Mutating an antibody against DOPA 4,5-dioxygenase

The target was DOPA 4,5-dioxygenase: MTPTPRIKGFHAHVYFDAASLDQARELCEEAARRFPLKMGRVHEKPVGPHPDWSCQLAFKPELFGEVIPWLALHRDGLTVLVHPITGSDLRDHRDYPMWMGAIRPLDLSCLEDGEIEYEL

The starting antibody Fv, numbered sequentially along each chain, was: VH: EVQLVQSGAEVKKPGESLKISCKGSGYKFIMYYIGWVRQMPGKGLEWMGYIFARGGYTRYSEKFKVQVTISADKSISTAYLQWSSLKASDTAMYYCARENNQSDRGENYDVWGQGTLVTVSS VL: DIVMTQTPLSLSVTPGQPASISCRSSQSIDDNNGNNYLHWYLQKPGQSPQLLIYEASNRFSGVPDRFSGSGSGTDFTLKISRVEAEDVGVYYCMQDGSTPYTFGQGTKVEIK

In silico complex, binder last:
Amino acid sequence: MTPTPRIKGFHAHVYFDAASLDQARELCEEAARRFPLKMGRVHEKPVGPHPDWSCQLAFKPELFGEVIPWLALHRDGLTVLVHPITGSDLRDHRDYPMWMGAIRPLDLSCLEDGEIEYEL
Amino acid sequence: EVQLVQSGAEVKKPGESLKISCKGSGYKFIMYYIGWVRQMPGKGLEWMGYIFARGGYTRYSEKFKVQVTISADKSISTAYLQWSSLKASDTAMYYCARENNQSDRGENYDVWGQGTLVTVSS
Amino acid sequence: DIVMTQTPLSLSVTPGQPASISCRSSQSIDDNNGNNYLHWYLQKPGQSPQLLIYEASNRFSGVPDRFSGSGSGTDFTLKISRVEAEDVGVYYCMQDGSTPYTFGQGTKVEIK
């Protein structure tokens, strides 16, 4: 039996394509203006386990109750993957994904099983 | 140790085909993009395009799009740059390089191959 | 295509003196959230390019602290606080904010 890991923070990955690029960029930039979160690059290509183009929003656990409802109301059809940061990329994407919109196939083969340190 | 090792120098005639290689080691090859960069003799660097070995997603500079093909064989951790018909103007040094964007940081390009000199002369 | 313009194209420096290289893009290559798409490379004589500075201001692993980068929007600067003999070569800026990725023309740095 494995104890429940601590949540150190969250990632929200906003998914998009060429047609929705401007919409996704504006959503992420507005989120970054409203909340003290870290907006990553707007990837105009697949990176990591993600099947689509994406942009990452990283935030501390205390912001969850503000950021997630705001994304739910403003994503306007965009798919969002939310997962906690517990120290293992594989565990976080395999065991703890939360989806707004369509569930998308992640490629977990590129993720490592083991504890890593994140800076938020 | 992360390395990109390229195939050896080539001397060719105009109209011949050529495929040069870039083999990655010391990392999970399928997790990263490999870009190709041209350097003509005495000139600067020119980006040609890239490939994601996971699934073969590619993008090209329009300048090179019809002149070369970028491909990869993930089973041997190798990316390729290929010409169907070389021209004298293809004489250059060709580098492969790894794009590291696994995190939000864009450490691009963090690892470079040693280069492959291609000489095309009549 | 985003045009990257470096100045100067050539620089002769007395050892131990500072050097400064400018890179200007034809359009903004950063965002308002601290993400920059500007990188600096050094190509030493007879060698492959090597990454010095990523995202305008971050030193790549193993790069001496005499190298620093700054700038945003369209104007970027690489500084070497005290030039050493091993710093000779051609310096390039590059943007990866949009495809095609584009390099500056290069700045040749020599010891005089």
């Amino acid at each position: 039996m494995t104890p429940t890991p601590r949540i150190k923070g969250f990632h929200a990955h906003v998914y998009f394509d060429a047609a929705s690029l401007d919409q996704a960029r504006e959503l992420c930039e507005e989120a970054a203006r409203r909340f003290p979160l870290k907006m990553g690059r707007v990837h105009e290509k697949p990176v990591g386990p993600h099947p689509d183009w994406s942009c990452q929003l990283a935030f501390k656990p205390e912001l969850f109750g503000e950021v997630i409802p705001w994304l739910a109301l403003h994503r306007d059809g965009l798919t969002v993957l939310v997962h906690p940061i517990t120290g293992s990329d594989l565990r976080d994407h395999r065991d703890y994904p939360m989806w707004m919109g369509a569930i998308r196939p992640l490629d977990l083969s590129c993720l490592e099983d083991g504890e890593i340190e994140y800076e938020l | 140790e992360v390395q990109l090792v390229q195939s050896g120098a080539e001397v060719k005639k105009p109209g011949e085909s050529l495929k040069i290689s870039c083999k990655g080691s010391g990392y999970k090859f399928i997790m990263y993009y490999i870009g190709w960069v041209r350097q003509m003799p005495g000139k600067g660097l020119e980006w040609m395009g890239y490939i994601f070995a996971r699934g073969g997603y590619t993008r090209y500079s329009e300048k090179f799009k019809v002149q070369v093909t970028i491909s990869a064989d993930k089973s041997i951790s190798t990316a390729y740059l290929q010409w169907s018909s070389l021209k004298a103007s293809d004489t250059a040094m060709y580098y492969c390089a790894r794009e590291n964007n696994q995190s939000d940081r864009g450490e691009n390009y963090d690892v470079w191959g040693q280069g492959t000199l291609v000489t095309v002369s009549s | 295509d985003i045009v990257m313009t470096q100045t100067p194209l050539s620089l002769s420096v007395t050892p131990g003196q500072p050097a400064s290289i400018s890179c200007r893009s034809s359009q903004s290559i950063d965002d308002n959230n601290g993400n920059n798409y500007l990188h600096w490379y050094l190509q030493k004589p007879g060698q492959s390019p090597q990454l010095l500075i990523y995202e305008a201001s971050n030193r790549f692993s193993g790069v001496p602290d005499r190298f620093s980068g700054s700038g945003s929007g369209t104007d970027f600067t690489l500084k070497i606080s005290r030039v050493e003999a091993e710093d000779v070569g051609v310096y390039y800026c590059m943007q990866d904010g949009s495809t095609p990725y584009t390099f500056g023309q290069g700045t040749k740095v020599e010891i005089k």

All structures and effects on binding described here were predicted by computer, and none was measured.

The first mutant combined heavy-chain I30L and E99G. In the starting design, our initial reference, Ile30 grazed target Ser109, and Glu99 formed a salt bridge with target Lys45. This mutant showed far poorer predicted binding. It could not be placed reliably on the target, so there were no new contacts to inspect. Removing a negative charge beside Lys45 was a plausible cause, although I30L may have contributed.

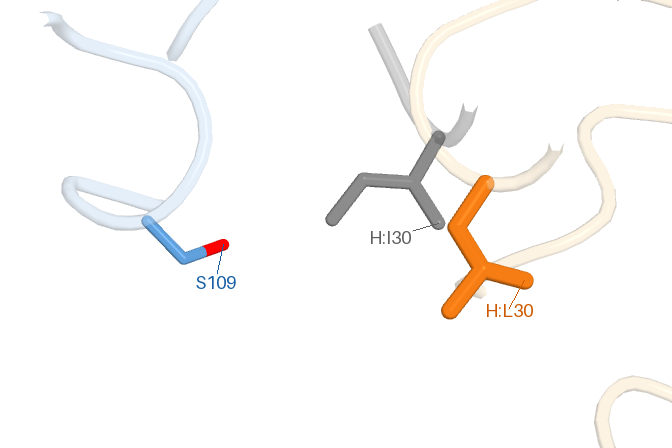
Heavy-chain I30L beside target Ser109, with the old side chain in gray, the new one in orange and the target in blue. These views use one predicted model apiece and draw its polar contacts as dashes; only those that persist from model to model count as bonds in the text.

Next came heavy-chain Y33E and R54S. Tyr33 lay against target Lys45 and hydrogen-bonded to the Pro46 backbone, while Arg54 paired with target Asp107 and bonded to the backbone of Gly48 and His50. The bottom line was much weaker predicted binding. No dependable complex emerged. Both replacements were shorter and probably could not reach the same backbone atoms.

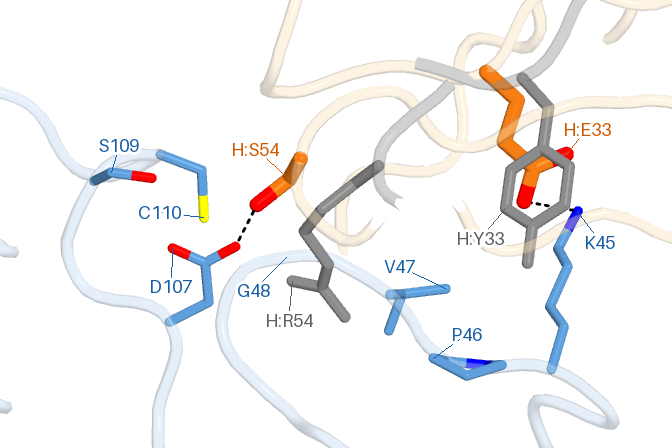
Heavy-chain R54S and Y33E with target Lys45, Pro46, Gly48 and Asp107.

Heavy-chain Y33N and D104L changed that tyrosine again, along with an aspartate that rested on target Gly40. In simulations, this mutant bound far less favorably than the reference. Its position on the target was uncertain. Asparagine can form hydrogen bonds, but it presumably lacked the broad surface that a ring offered to target Lys45.

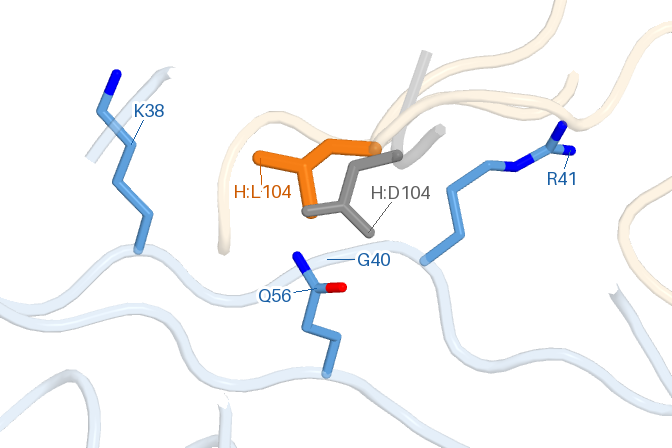
Heavy-chain D104L among target Lys38, Gly40, Arg41 and Gln56.

Over in the light chain, N32S and N33Q altered neighbors in CDR-L1. Asn32 had no lasting contact with the target, and Asn33 leaned on target Met39. Against the reference, the pair was predicted to make a better binder. Ser32 now sat against target Glu29 and hydrogen-bonded to it, Gln33 stayed on Met39, and heavy-chain Asp104 gained a salt bridge with target Lys38. A small hydroxyl donor seemed to suit the Glu29 carboxylate, though neither mutation was tested alone. This mutant became the reference.

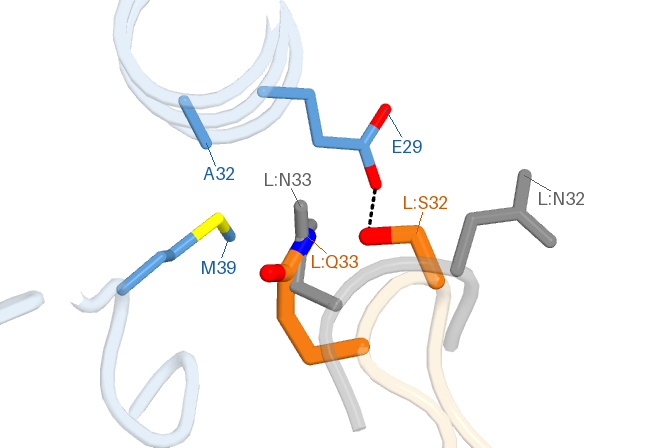
Light-chain N32S and N33Q with target Glu29, Ala32 and Met39.

Heavy-chain Y33F and R59K were then combined with light-chain S32D. Each old residue made a hydrogen bond to the target: Tyr33 to the Pro46 backbone, Arg59 to the Glu44 backbone, and Ser32 to Glu29. The mutant showed much poorer computed binding. Phe33 touched target Lys45 and Val47 but had no hydroxyl to donate, and Lys59 held no stable contact. Asp32 paired with target Arg33 while sitting close to the similarly charged Glu29. At target Arg41, light-chain Glu55 gained a salt bridge and light-chain Asp96 lost a backbone hydrogen bond. The new charge pairs apparently could not offset the repulsion and missing hydrogen bonds.

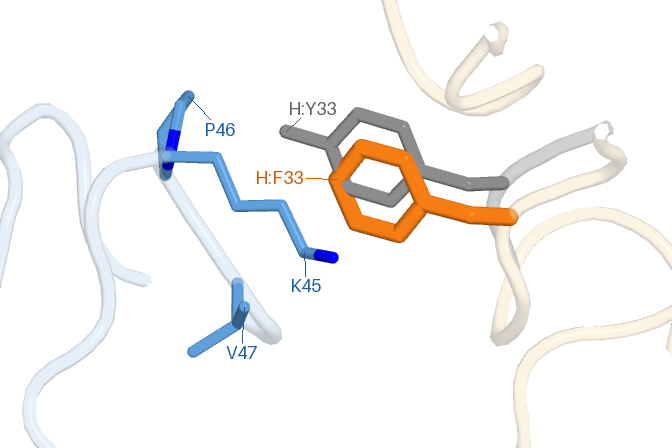
Heavy-chain Y33F with target Lys45, Pro46 and Val47.

Another mutant carried heavy-chain Y33Q and D104Y. In the reference, Tyr33 covered target Lys45 and Pro46, and Asp104 paired with target Lys38. The verdict was a large drop in predicted binding. There was no trustworthy arrangement to examine, but losing the ring at 33 or the charge at 104 could have been responsible.

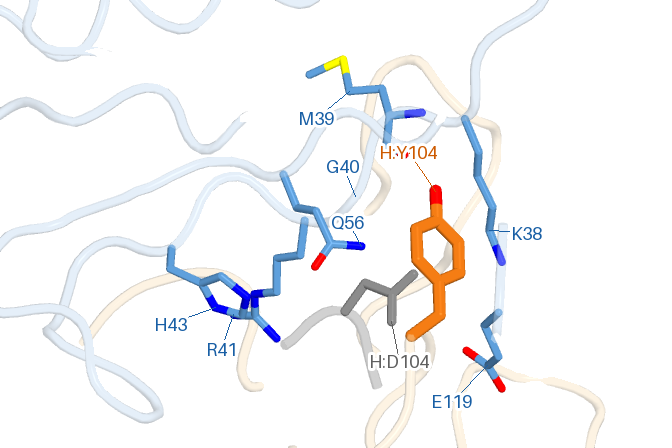
Heavy-chain D104Y, laid onto the earlier design's pose, near target Lys38, Gly40 and Arg41.

Heavy-chain Y33W came with light-chain S32H, replacing the tyrosine on target Lys45 and Pro46 and the serine on target Glu29. In the modelled complex, the mutant bound far less favorably than the reference. It found no convincing placement. Both side chains had grown, so crowding was a possibility, and tryptophan could hardly put a donor where the tyrosine hydroxyl had been.

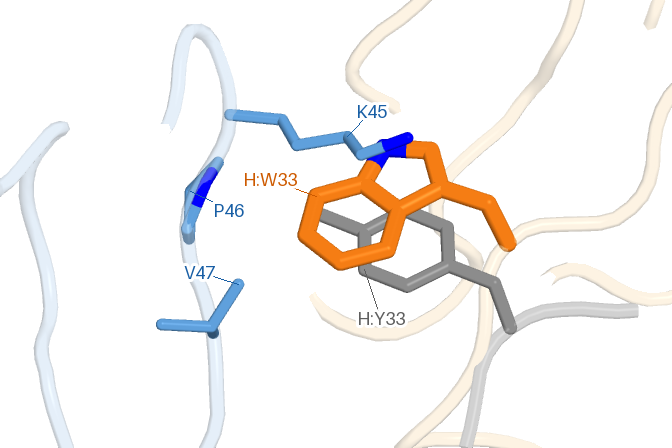
Heavy-chain Y33W with target Lys45, Pro46 and Val47.

Light-chain Q33I and D96Q followed. Gln33 rested on target Met39, and Asp96 held target Arg41 through a salt bridge and a backbone hydrogen bond. Relative to the reference, these mutations were predicted to leave a poorer binder. Ile33 still met Met39, but Gln96 let go of the target. Light-chain Glu55 picked up Arg41, while light-chain Ser32 lost its packing against target Glu29 and heavy-chain Asp104 its bridge to target Lys38. Neutralizing a partner of Arg41 was a likely cost.

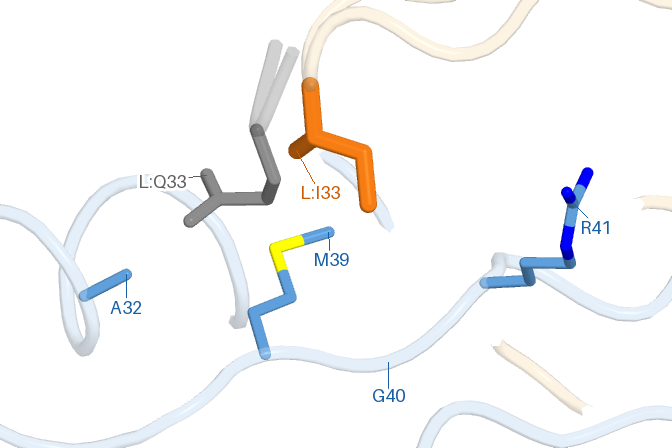
Light-chain Q33I with target Ala32, Met39, Gly40 and Arg41.

Heavy-chain R54P was paired with light-chain S32D. Arg54 had reached target Gly48, His50, Asp107 and Cys110, and Ser32 had bonded to target Glu29. The result was poorer predicted binding. Pro54 only brushed Asp107, and nearby heavy-chain Phe52 came off target Pro46 and Val47. Asp32 again paired with target Arg33, but both it and light-chain Asp31 lay near Glu29, and other light-chain contacts shifted. A disturbed CDR-H2 loop and clustered negative charges may both have mattered.

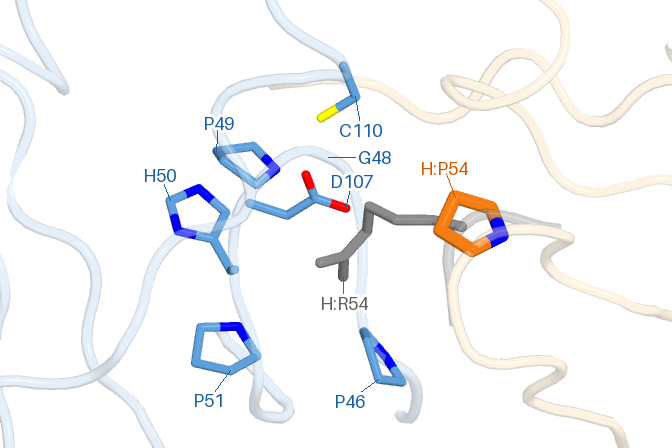
Heavy-chain R54P with target Pro46, Gly48, His50, Asp107 and Cys110.

Light-chain Q33W and Y37E replaced the glutamine beside target Met39 and a tyrosine lying against target Arg41. This mutant showed far weaker modelled binding. No reliable structure was obtained. Glutamate might seem a natural partner for arginine, but perhaps the tyrosine's flat face mattered more here, or the tryptophan was too bulky.

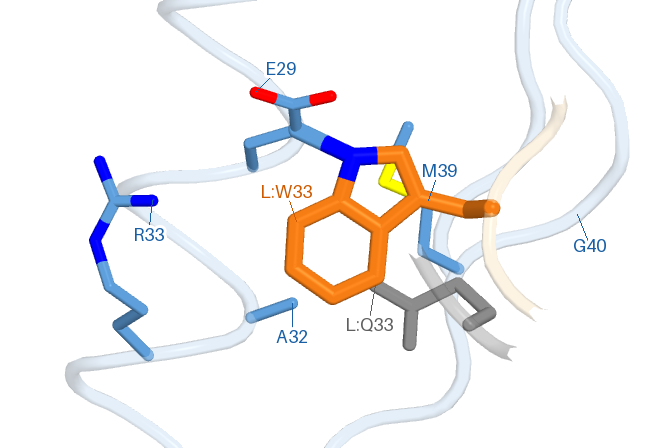
Light-chain Q33W with target Glu29, Ala32, Arg33 and Met39.

Heavy-chain R54I and Y57M both fell in CDR-H2. Arg54 had engaged target Asp107 and the backbone of Gly48 and His50, and Tyr57 had pressed against target Lys45 and Pro46. The upshot was much poorer predicted binding. Ile54 still touched Asp107, but Met57 merely skimmed the tyrosine's former partners. Heavy-chain Phe52 lost target Pro46 and Val47, and heavy-chain Arg59 lost its bond to target Glu44, suggesting that this whole stretch had loosened.

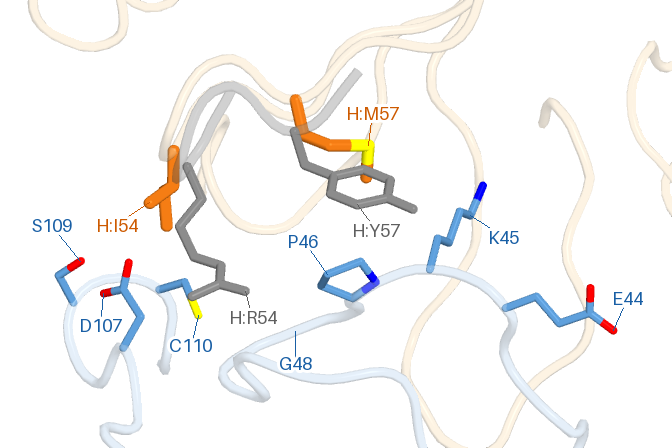
Heavy-chain R54I and Y57M with target Glu44, Lys45, Pro46 and Asp107.

Heavy-chain F52V was combined with light-chain Y37Q. Phe52 had covered target Pro46 and Val47, and Tyr37 had flanked target Arg41. In simulations, the mutant bound much less favorably than the reference. Its binding geometry remained unresolved. Smaller side chains probably could not replace the packing surface of these rings, though their separate effects were unknown.

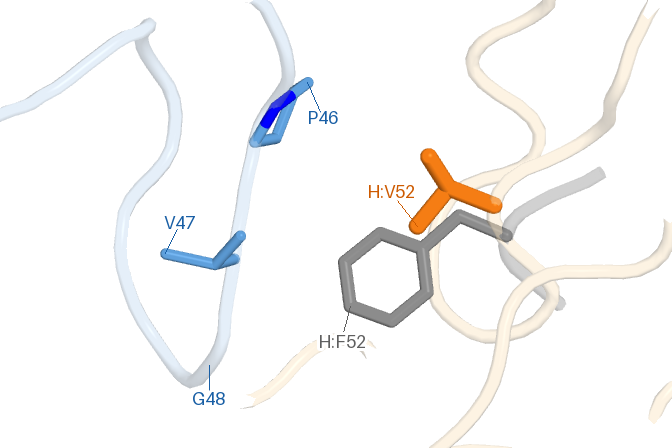
Heavy-chain F52V with target Pro46, Val47 and Gly48.

Then came heavy-chain M31A, R54L and G55R. Met31 touched target Cys110, Arg54 bonded to target Gly48, His50 and Asp107, and Gly55 had no persistent partner. Against the reference, the trio was predicted to give a better binder. Ala31 kept Cys110, and Leu54 nestled against Asp107 and Cys110. Arg55 lay on target Pro51 and hydrogen-bonded to the backbone of target Pro49, His50 and Pro105. The salt bridge to Asp107 was gone, as was that between heavy-chain Asp104 and target Lys38. The new arginine plausibly took over the backbone bonding, which the earlier mutants at 54 had not replaced. All three mutations were carried into the new reference.

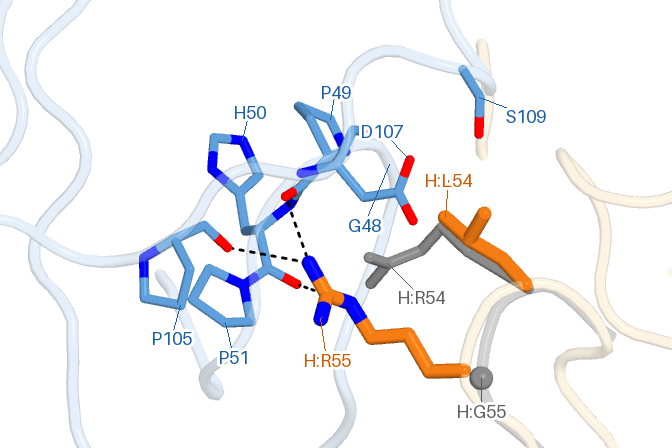
Heavy-chain R54L and G55R with target Pro49, His50, Pro51, Pro105 and Asp107.

Heavy-chain K28Q and I30L were tried with light-chain Q33Y. Lys28 bonded to the backbone of target Ser109 and Leu111, Ile30 rested on Ser109, and Gln33 on target Met39. The mutant showed far poorer predicted binding. Gln28 kept the Ser109 bond and touched target Cys110 and Glu112 but lost Leu111, while Leu30 made only glancing contact. Tyr33 added target Ala32, and its loop gained contacts with target Gly40 and Arg41, although light-chain Ser32 no longer packed against target Glu29. A looser hold around Ser109 may have hurt, but these mixed changes did not explain so large a drop.

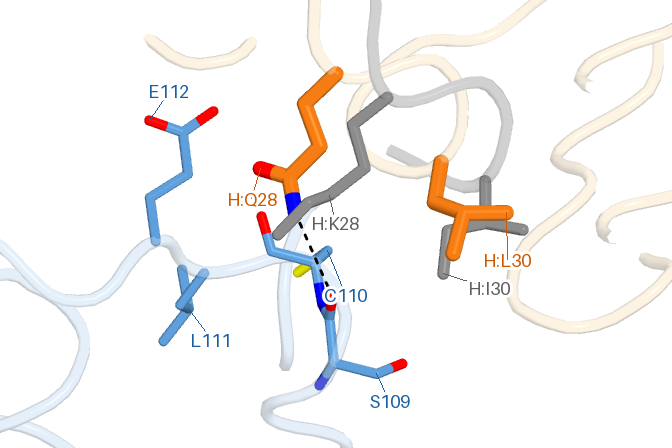
Heavy-chain K28Q and I30L with target Ser109, Cys110, Leu111 and Glu112.

Heavy-chain N108Y and light-chain G97F changed CDR3 residues that had no consistent contact with the target. The bottom line was improved predicted binding. Tyr108 still made no lasting contact, while Phe97 formed a backbone hydrogen bond with target Arg41. Heavy-chain Glu107 now lay against Arg41 and formed salt bridges with both it and target Lys45. The benefit may therefore have been indirect, with one or both rings positioning the loops. Both mutations were kept.

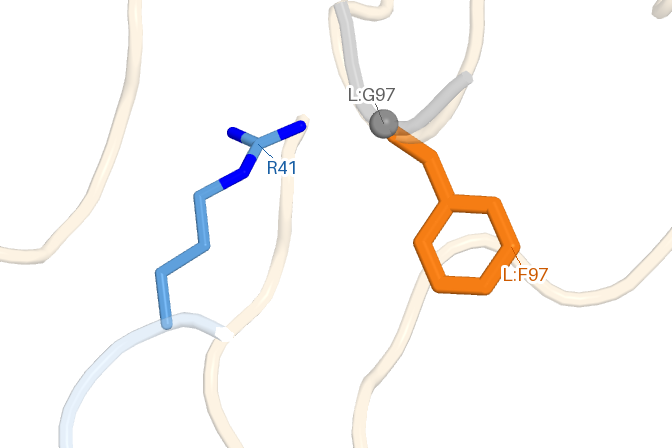
Light-chain G97F beside target Arg41.

That mutant was the best overall and was predicted to bind far better than the start. It carried heavy-chain M31A, R54L, G55R and N108Y, and light-chain N32S, N33Q and G97F.

Its sequence was: VH: EVQLVQSGAEVKKPGESLKISCKGSGYKFIAYYIGWVRQMPGKGLEWMGYIFALRGYTRYSEKFKVQVTISADKSISTAYLQWSSLKASDTAMYYCARENNQSDRGEYYDVWGQGTLVTVSS VL: DIVMTQTPLSLSVTPGQPASISCRSSQSIDDSQGNNYLHWYLQKPGQSPQLLIYEASNRFSGVPDRFSGSGSGTDFTLKISRVEAEDVGVYYCMQDFSTPYTFGQGTKVEIK

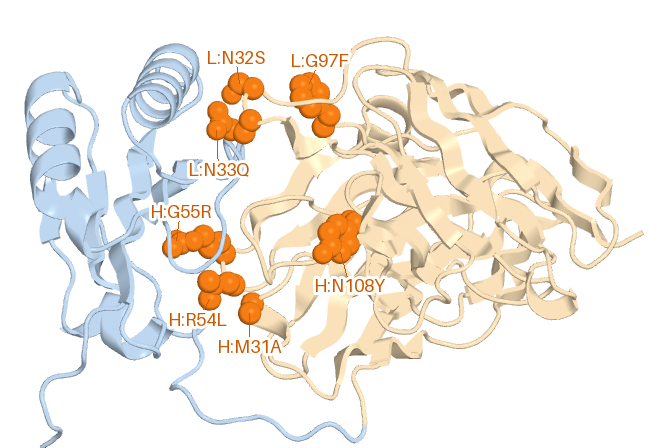
The final complex, with the target in pale blue, the binder in pale orange and side chains that differ from the start as orange spheres.

So what did this target want? Since mutations always came in groups, the lessons for single positions remained inferences. The predictions favored aromatic rings around target Lys45, Pro46 and Val47, supplied by heavy-chain Tyr33, Tyr50, Phe52 and Tyr57, with light-chain Tyr37 against target Arg41. They favored acidic partners for Arg41 and Lys45, namely heavy-chain Glu99 and Glu107 and light-chain Asp96. They also favored long donors reaching the target backbone, as heavy-chain Lys28, Arg55 and Arg59 did, and a small hydroxyl at light-chain 32, with Gln33 beside it on target Met39.

The changes to avoid, by the same predictions, were replacing heavy-chain Tyr33 even with another ring, stripping other interface aromatics, neutralizing the acids facing Arg41 and Lys45, and placing negative charge beside target Glu29. Giving up heavy-chain Arg54 was favored only in the mutant that supplied a new arginine next door.